Side-chain replacements in a nanobody against an Arthrobacter excisionase

The target was an excisionase from Arthrobacter, or possibly one domain of it.

Target sequence: MTIDRTPEYTPSREAHRWLSPQEVCDELRIPKQTFYQWRARHVAPPAYRFGKLLRIDRTEFDEWLSNHAEHFSGR

Starting nanobody: QWQLVESGGGLVQAGGSLRLSCTASGFTVSTYVMGWYRQTAGNEREWVAFIFPGGTTMYADSVKGRFTISRDNAKNTVYLQMNSLKPEDTAVYYCAAFDSYDRRFSWGQGTPVTVSS

Computed backbone of the complex, before any changes:
Amino acid sequence: MTIDRTPEYTPSREAHRWLSPQEVCDELRIPKQTFYQWRARHVAPPAYRFGKLLRIDRTEFDEWLSNHAEHFSGR
Amino acid sequence: QWQLVESGGGLVQAGGSLRLSCTASGFTVSTYVMGWYRQTAGNEREWVAFIFPGGTTMYADSVKGRFTISRDNAKNTVYLQMNSLKPEDTAVYYCAAFDSYDRRFSWGQGTPVTVSS
């Protein structure tokens, strides 16, 4: 039974790998304005620009949640 | 199971101060993002402050310079020191813990704060 299913490839976190800024804000229940203020102060989760879009890697977001001060070592 | 118990709410005059406490059980407050939210009737909960595992703090613009989030790891407790209170700060205040493994918040029962003019 378990081996005769076609497994859907899912990352270990079971969520899509890239997040939009809005999706990050929805998870943290913060306003979008707050996210962009964090970016201006260089304390937001790392984000990558794909054309006009910003995307946040799920793994890096989870690391940011866990190690925020350490991620910005040296300030 | 995760539990959060808030205390310290009450009635205070504008310009006054109040300290809210949130004692956690079932997890260690220094392991997760801890925060405060507030809610008025008919509205969504509004983010107020976070404290991250590494100790970094972040605040909503409306409370910057007036509110301070902190924690005492030995007591497994998070605090919100509220100074220079305004009538606009009147709300039910909720302690929150973000479980990044389940991608869900755990919430306290809320503690009401009323700031009279």

The site was largely helical, combining hydrophobic target residues (L28, I30, W38, V43, W64, L65) with charged ones (E27, R29, R41, R58, D62). Numbering is sequential along each chain and follows no antibody scheme. All structures and binding effects described here were computed, not measured. Each variant was made from the incumbent, the best design so far, and compared with it. Replacements always refer to the binder.

Variant 1. F52Y/M58T/F98M/R103P altered both CDR2 and CDR3. Binder F52 had rested against target W64, L65 and H68, binder M58 against target W38, V43 and H68, and binder F98 against target L65, while binder R103 formed a salt bridge with target D62. The predicted annotation was affinity-reducing. No reliable pose emerged, and no single replacement could be blamed.

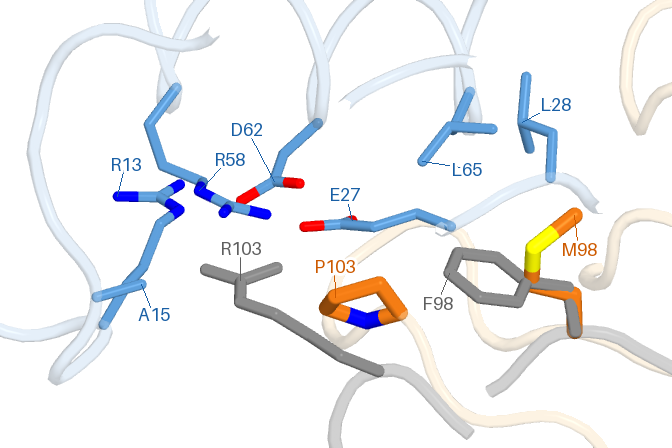
R103P and F98M overlaid on the earlier pose near target E27, R58, D62 and L65, with old side chains gray, new ones orange and target residues blue. Only one of the repeated predictions is pictured each time, with dashes for its possible hydrogen bonds; the discussion ignores those that don't recur across predictions.

Variant 2. V33L enlarged a CDR1 residue that lay against target L65. The modelled interaction gained greatly in strength, and this variant became the incumbent. Binder L33 only grazed target L28 and L65, and binder F50 lost its contact with target L28, so the contacts did not explain the gain. V33L was carried forward.

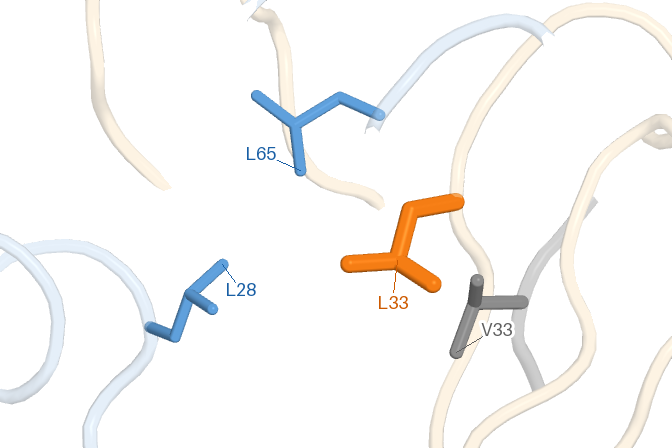
V33L beside target L28 and L65.

Variant 3. T28Q lengthened a polar CDR1 residue that had no lasting contact with the target. It left the nanobody about as good a binder in the prediction. The glutamine also found no partner, which probably explained the tolerance, although binder R103 picked up packing against target E27.

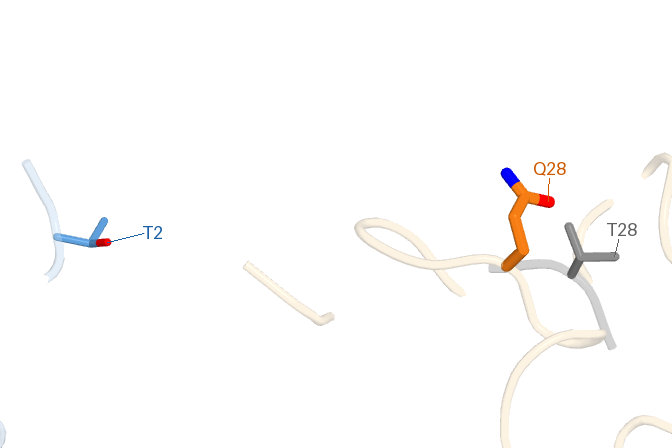
T28Q with target T2.

Variant 4. F52S removed the CDR2 ring that, in the incumbent, sat against target W64 and H68. It seemed to leave predicted affinity far lower. The complex could not be modelled with confidence, but serine was presumably too small and polar to cover that aromatic patch.

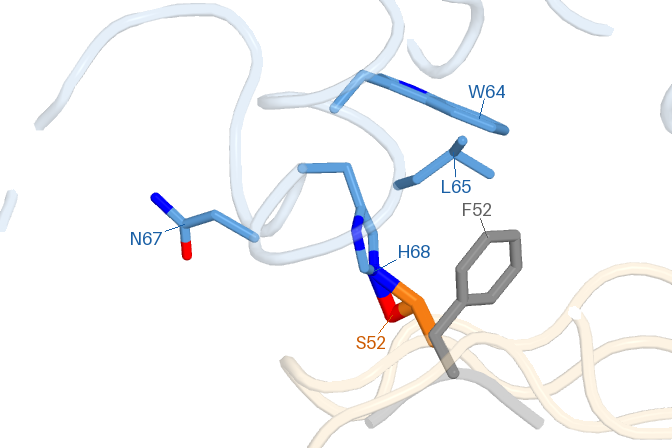
F52S near target W64, L65, N67 and H68.

Variant 5. G26N/L33Y/P53K/F105L reached all three CDRs. Binder G26 had no stable partner, binder L33 brushed target L28 and L65, binder P53 met target S66, and binder F105 lay against target L28 and R29. The computed annotation was strongly affinity-reducing. No dependable pose was found. Crowding by tyrosine or loss of the phenylalanine's packing was plausible, but neither was tested alone.

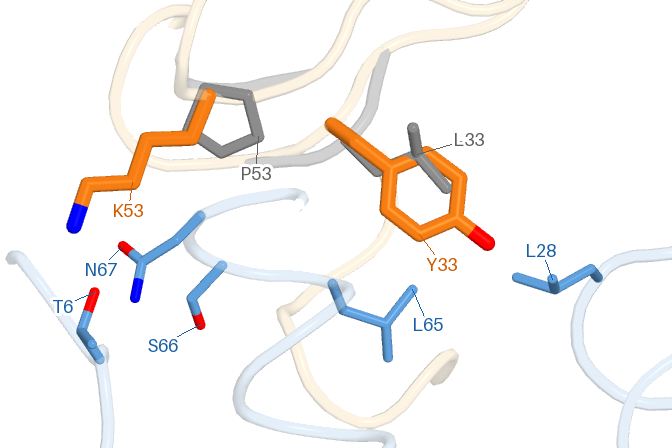
L33Y and P53K overlaid on the earlier pose near target L28, L65 and S66.

Variant 6. T31D put a negative charge at a CDR1 position without persistent target contacts. The predicted interaction lost strength against the incumbent. The aspartate remained unengaged, while binder F50 gained contact with target L28 and binder F52 with target L65. These changes did not account for the loss.

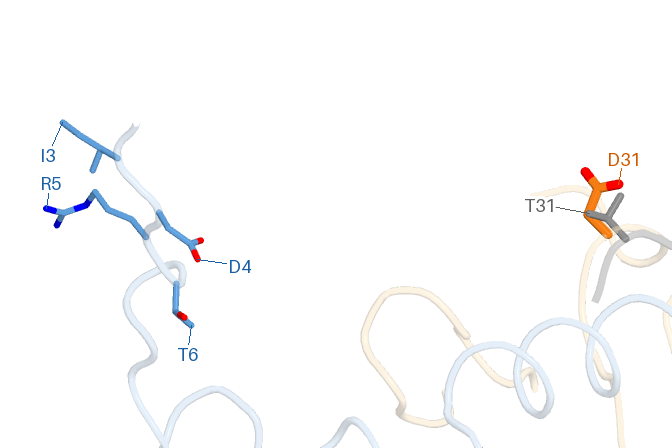
T31D with target I3, D4, R5 and T6.

Variant 7. F52H/G54D/F98L/R103V changed CDR2 and CDR3. Binder F52 had covered target W64 and H68, binder G54 grazed target S66, binder F98 met target E27 and L65, and binder R103 formed salt bridges with target E27 and D62. The set left a much weaker predicted binder, with no trustworthy pose. Valine could not form those bridges, which may have been one cause among several.

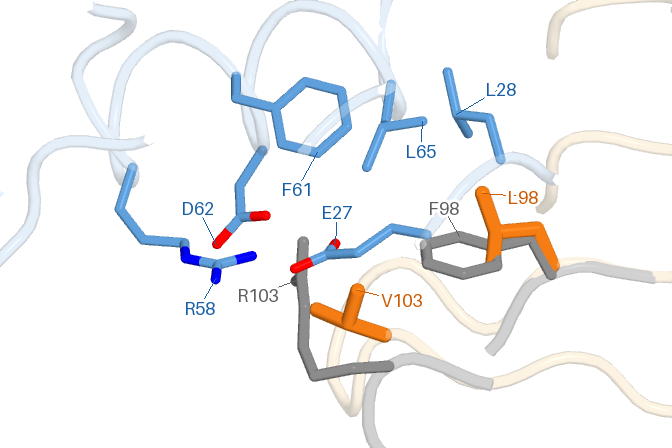
R103V and F98L overlaid on the earlier pose near target E27, R58, D62 and L65.

Variant 8. F52L exchanged the ring against target W64 and H68 for a branched aliphatic side chain. It seemed to leave computed affinity about where it was, and the incumbent stayed. Leucine contacted target W64 and N67. Binder T56 and M58 lost target H68, but binder P53 gained target L65 and N67, and binder F50 regained target L28. Set beside F52S, this suggested that hydrophobic bulk mattered more here than aromaticity.

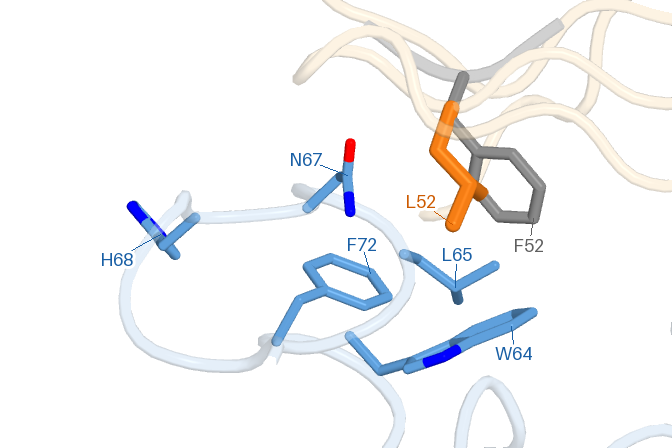
F52L near target W64, L65, N67 and H68.

Variant 9. Y101S trimmed a CDR3 tyrosine that had no steady hold on the target. The predicted annotation was essentially affinity-neutral. Serine made no lasting contact either, so the ring had probably contributed little to the interface.

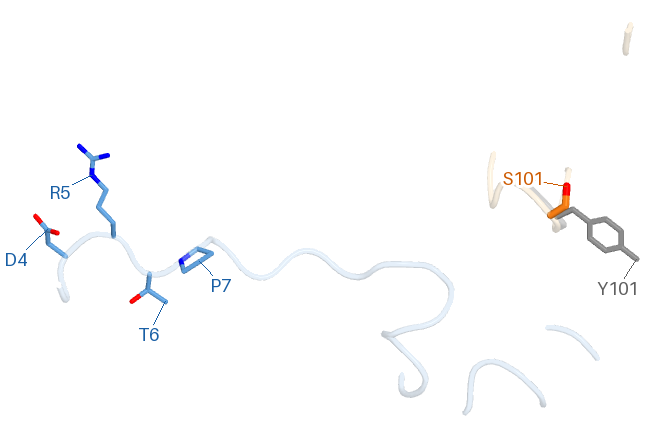
Y101S with target D4, R5, T6 and P7.

Variant 10. R103L removed the arginine that bridged to target E27 and D62 while lying against the like-charged target R58. The modelled interaction lost much of the incumbent's strength. Leucine only skimmed target E27 and R58, the pose moved, and binder M58 lost target H68. The salt bridges had apparently outweighed any repulsion, and a hydrophobic side chain could not stand in for them.

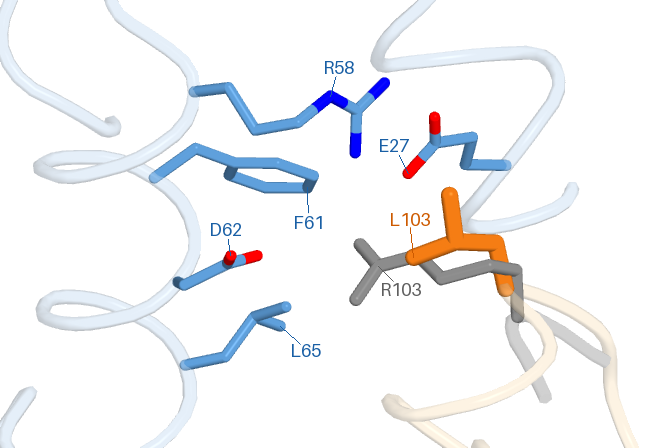
R103L near target E27, R58 and D62.

Variant 11. T28S/T56E/Y101W/R103K replaced the unengaged binder T28 and Y101, along with binder T56, which touched target H68, and binder R103, the partner of target E27 and D62. It left a far weaker binder in the prediction, and no pose could be assigned reliably. Keeping a positive charge at position 103 did not protect this combination, although lysine was never tested alone.

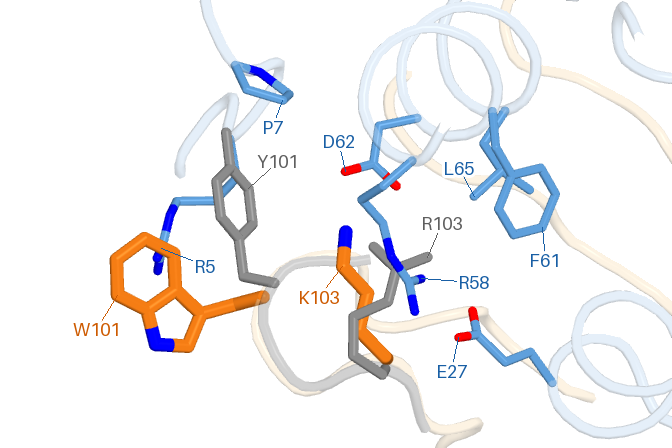
R103K and Y101W overlaid on the earlier pose near target R5, P7, E27 and D62.

Variant 12. R103E reversed the charge of the residue paired with target E27 and D62. It appeared to leave expected affinity far lower. No convincing pose resulted. Glutamate would forfeit both salt bridges and probably repel the two carboxylates, consistent with the lesson of R103L.

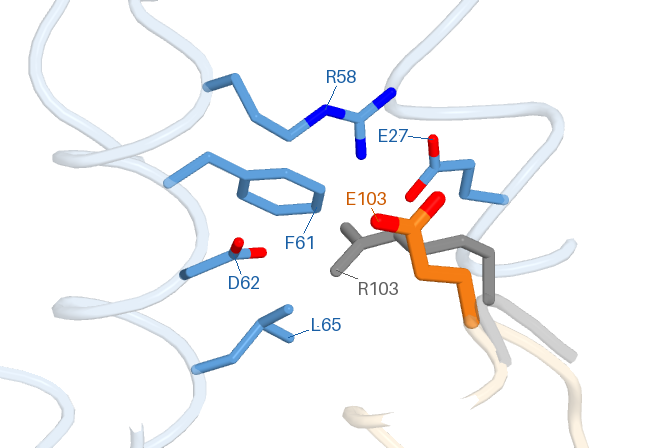
R103E overlaid on the earlier pose near target E27, R58 and D62.

Variant 13. S100F placed a large ring at a CDR3 position that had lightly touched target L65. The computed annotation was roughly affinity-neutral. Phenylalanine merely brushed target L65 and S66, probably burying too little surface to help.

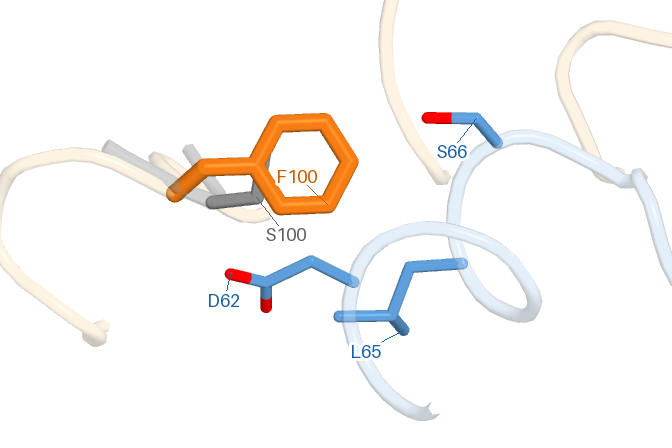
S100F near target D62, L65 and S66.

Variant 14. Y101K put a positive charge in place of the unengaged CDR3 tyrosine. The predicted interaction kept about the strength of the incumbent. Lysine found no stable partner, and binder R103 stopped packing against target R58. As with serine, the tolerance likely reflected a position outside the working interface.

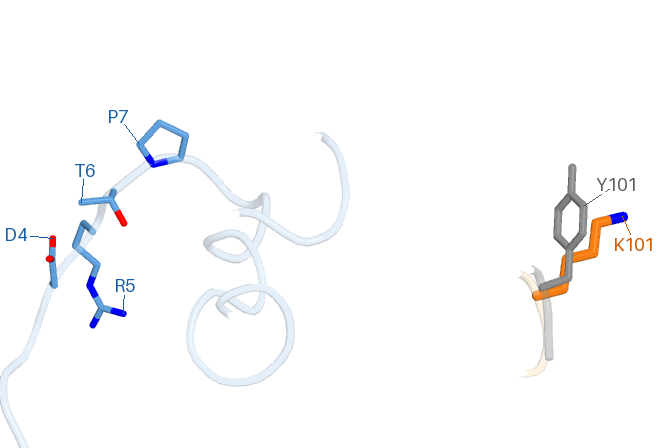
Y101K with target D4, R5, T6 and P7.

Variant 15. F27Y added a hydroxyl to a CDR1 ring with no sustained target contact. It left a weaker predicted binder. Tyrosine also stayed clear of the target, and binder F52 gained contact with target L65, so the contacts offered no explanation. An effect on the loop's own packing was possible.

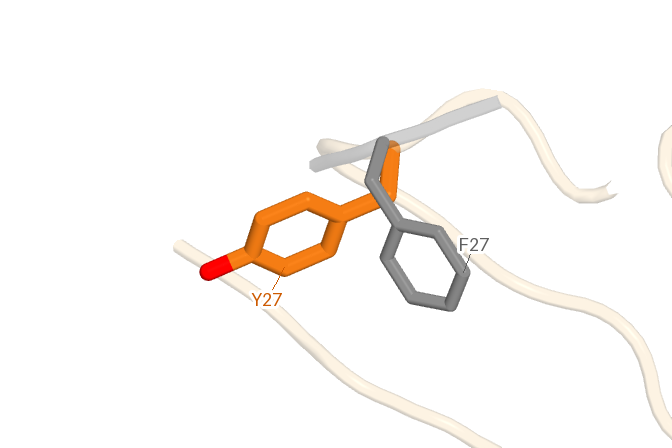
F27Y with the old binder overlaid on the new pose and no target residue close enough to draw.

Variant 16. T28I/Y32R/F98A/Y101L replaced binder F98, which lay against target E27 and L65, and three residues without steady target partners. It seemed to leave modelled affinity much lower, and the binder could not be placed with confidence. Losing the ring at position 98 was a natural suspect, but the other replacements could have disturbed the loops.

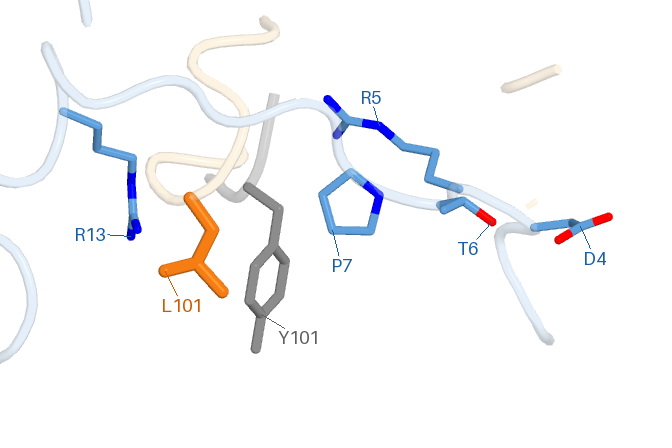
Y101L with target D4, R5, T6, P7 and R13.

Variant 17. M58L/F98Y/S100R/R104G altered CDR2 and CDR3. Binder M58 had touched target W38, V43 and H68, binder F98 met target E27 and L65, binder S100 grazed target L65, and binder R104 had no regular partner. The predicted annotation was affinity-enhancing, making this the incumbent. In a shifted pose, binder Y98 hydrogen-bonded to target E27 while keeping target L65, and binder R100 lay against target D62. Binder L58 retained target W38 and V43, binder G104 stayed unengaged, and binder F52 gained target L65. A hydroxyl and a positive charge plausibly suited the two acidic residues, but no replacement could be credited alone.

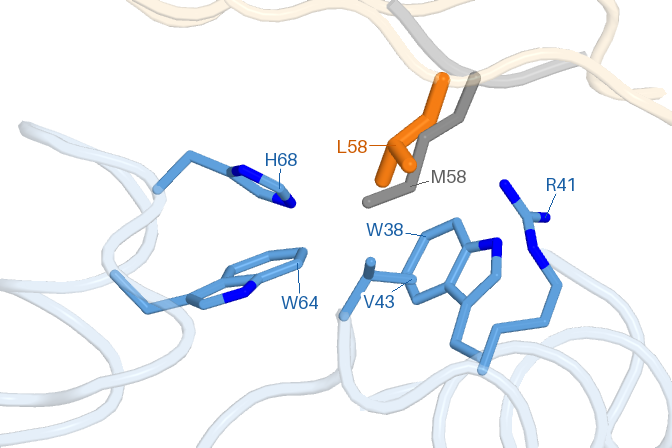
M58L near target W38, V43 and H68.

The best design overall was variant 17, carrying V33L/M58L/F98Y/S100R/R104G. It was predicted to bind far better than the starting nanobody, and its interface was modelled with confidence.

Final sequence: QWQLVESGGGLVQAGGSLRLSCTASGFTVSTYLMGWYRQTAGNEREWVAFIFPGGTTLYADSVKGRFTISRDNAKNTVYLQMNSLKPEDTAVYYCAAYDRYDRGFSWGQGTPVTVSS

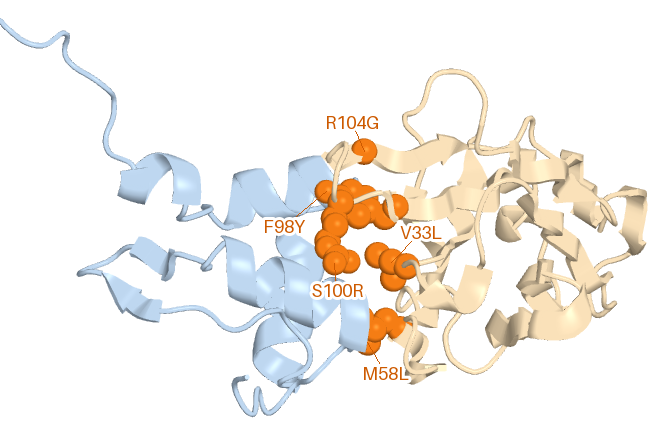
The whole final complex, with the target pale blue, the binder pale orange and side chains that differ from the start as orange spheres.

The predictions favored a broad hydrophobic face with polar partners for the target's acidic residues. Binder W47, F50 and L58 covered the region around target I30, W38 and V43, while binder Y37, F105 and W107 gathered around target L28 and R29. Hydrogen bonds joined binder Y37 to the backbone of target L28 and binder D61 to target Q37. Most of these binder positions were never varied.

Among the varied binder positions, the predictions favored leucine over valine at 33, despite its sparse contacts, and phenylalanine or leucine at 52, facing target W64. Near target E27 and D62, they favored arginine at binder position 103, although its salt bridges were absent from the final pose, where it still lay against target R58. Binder L58, Y98, R100 and G104 were favored as a set. Single replacements at binder positions 28 and 101 offered no predicted gain. The choices to avoid in the binder, by these predictions, were serine at 52, leucine or glutamate at 103, aspartate at 31 and tyrosine at 27, even though the last two made no steady contact with the target.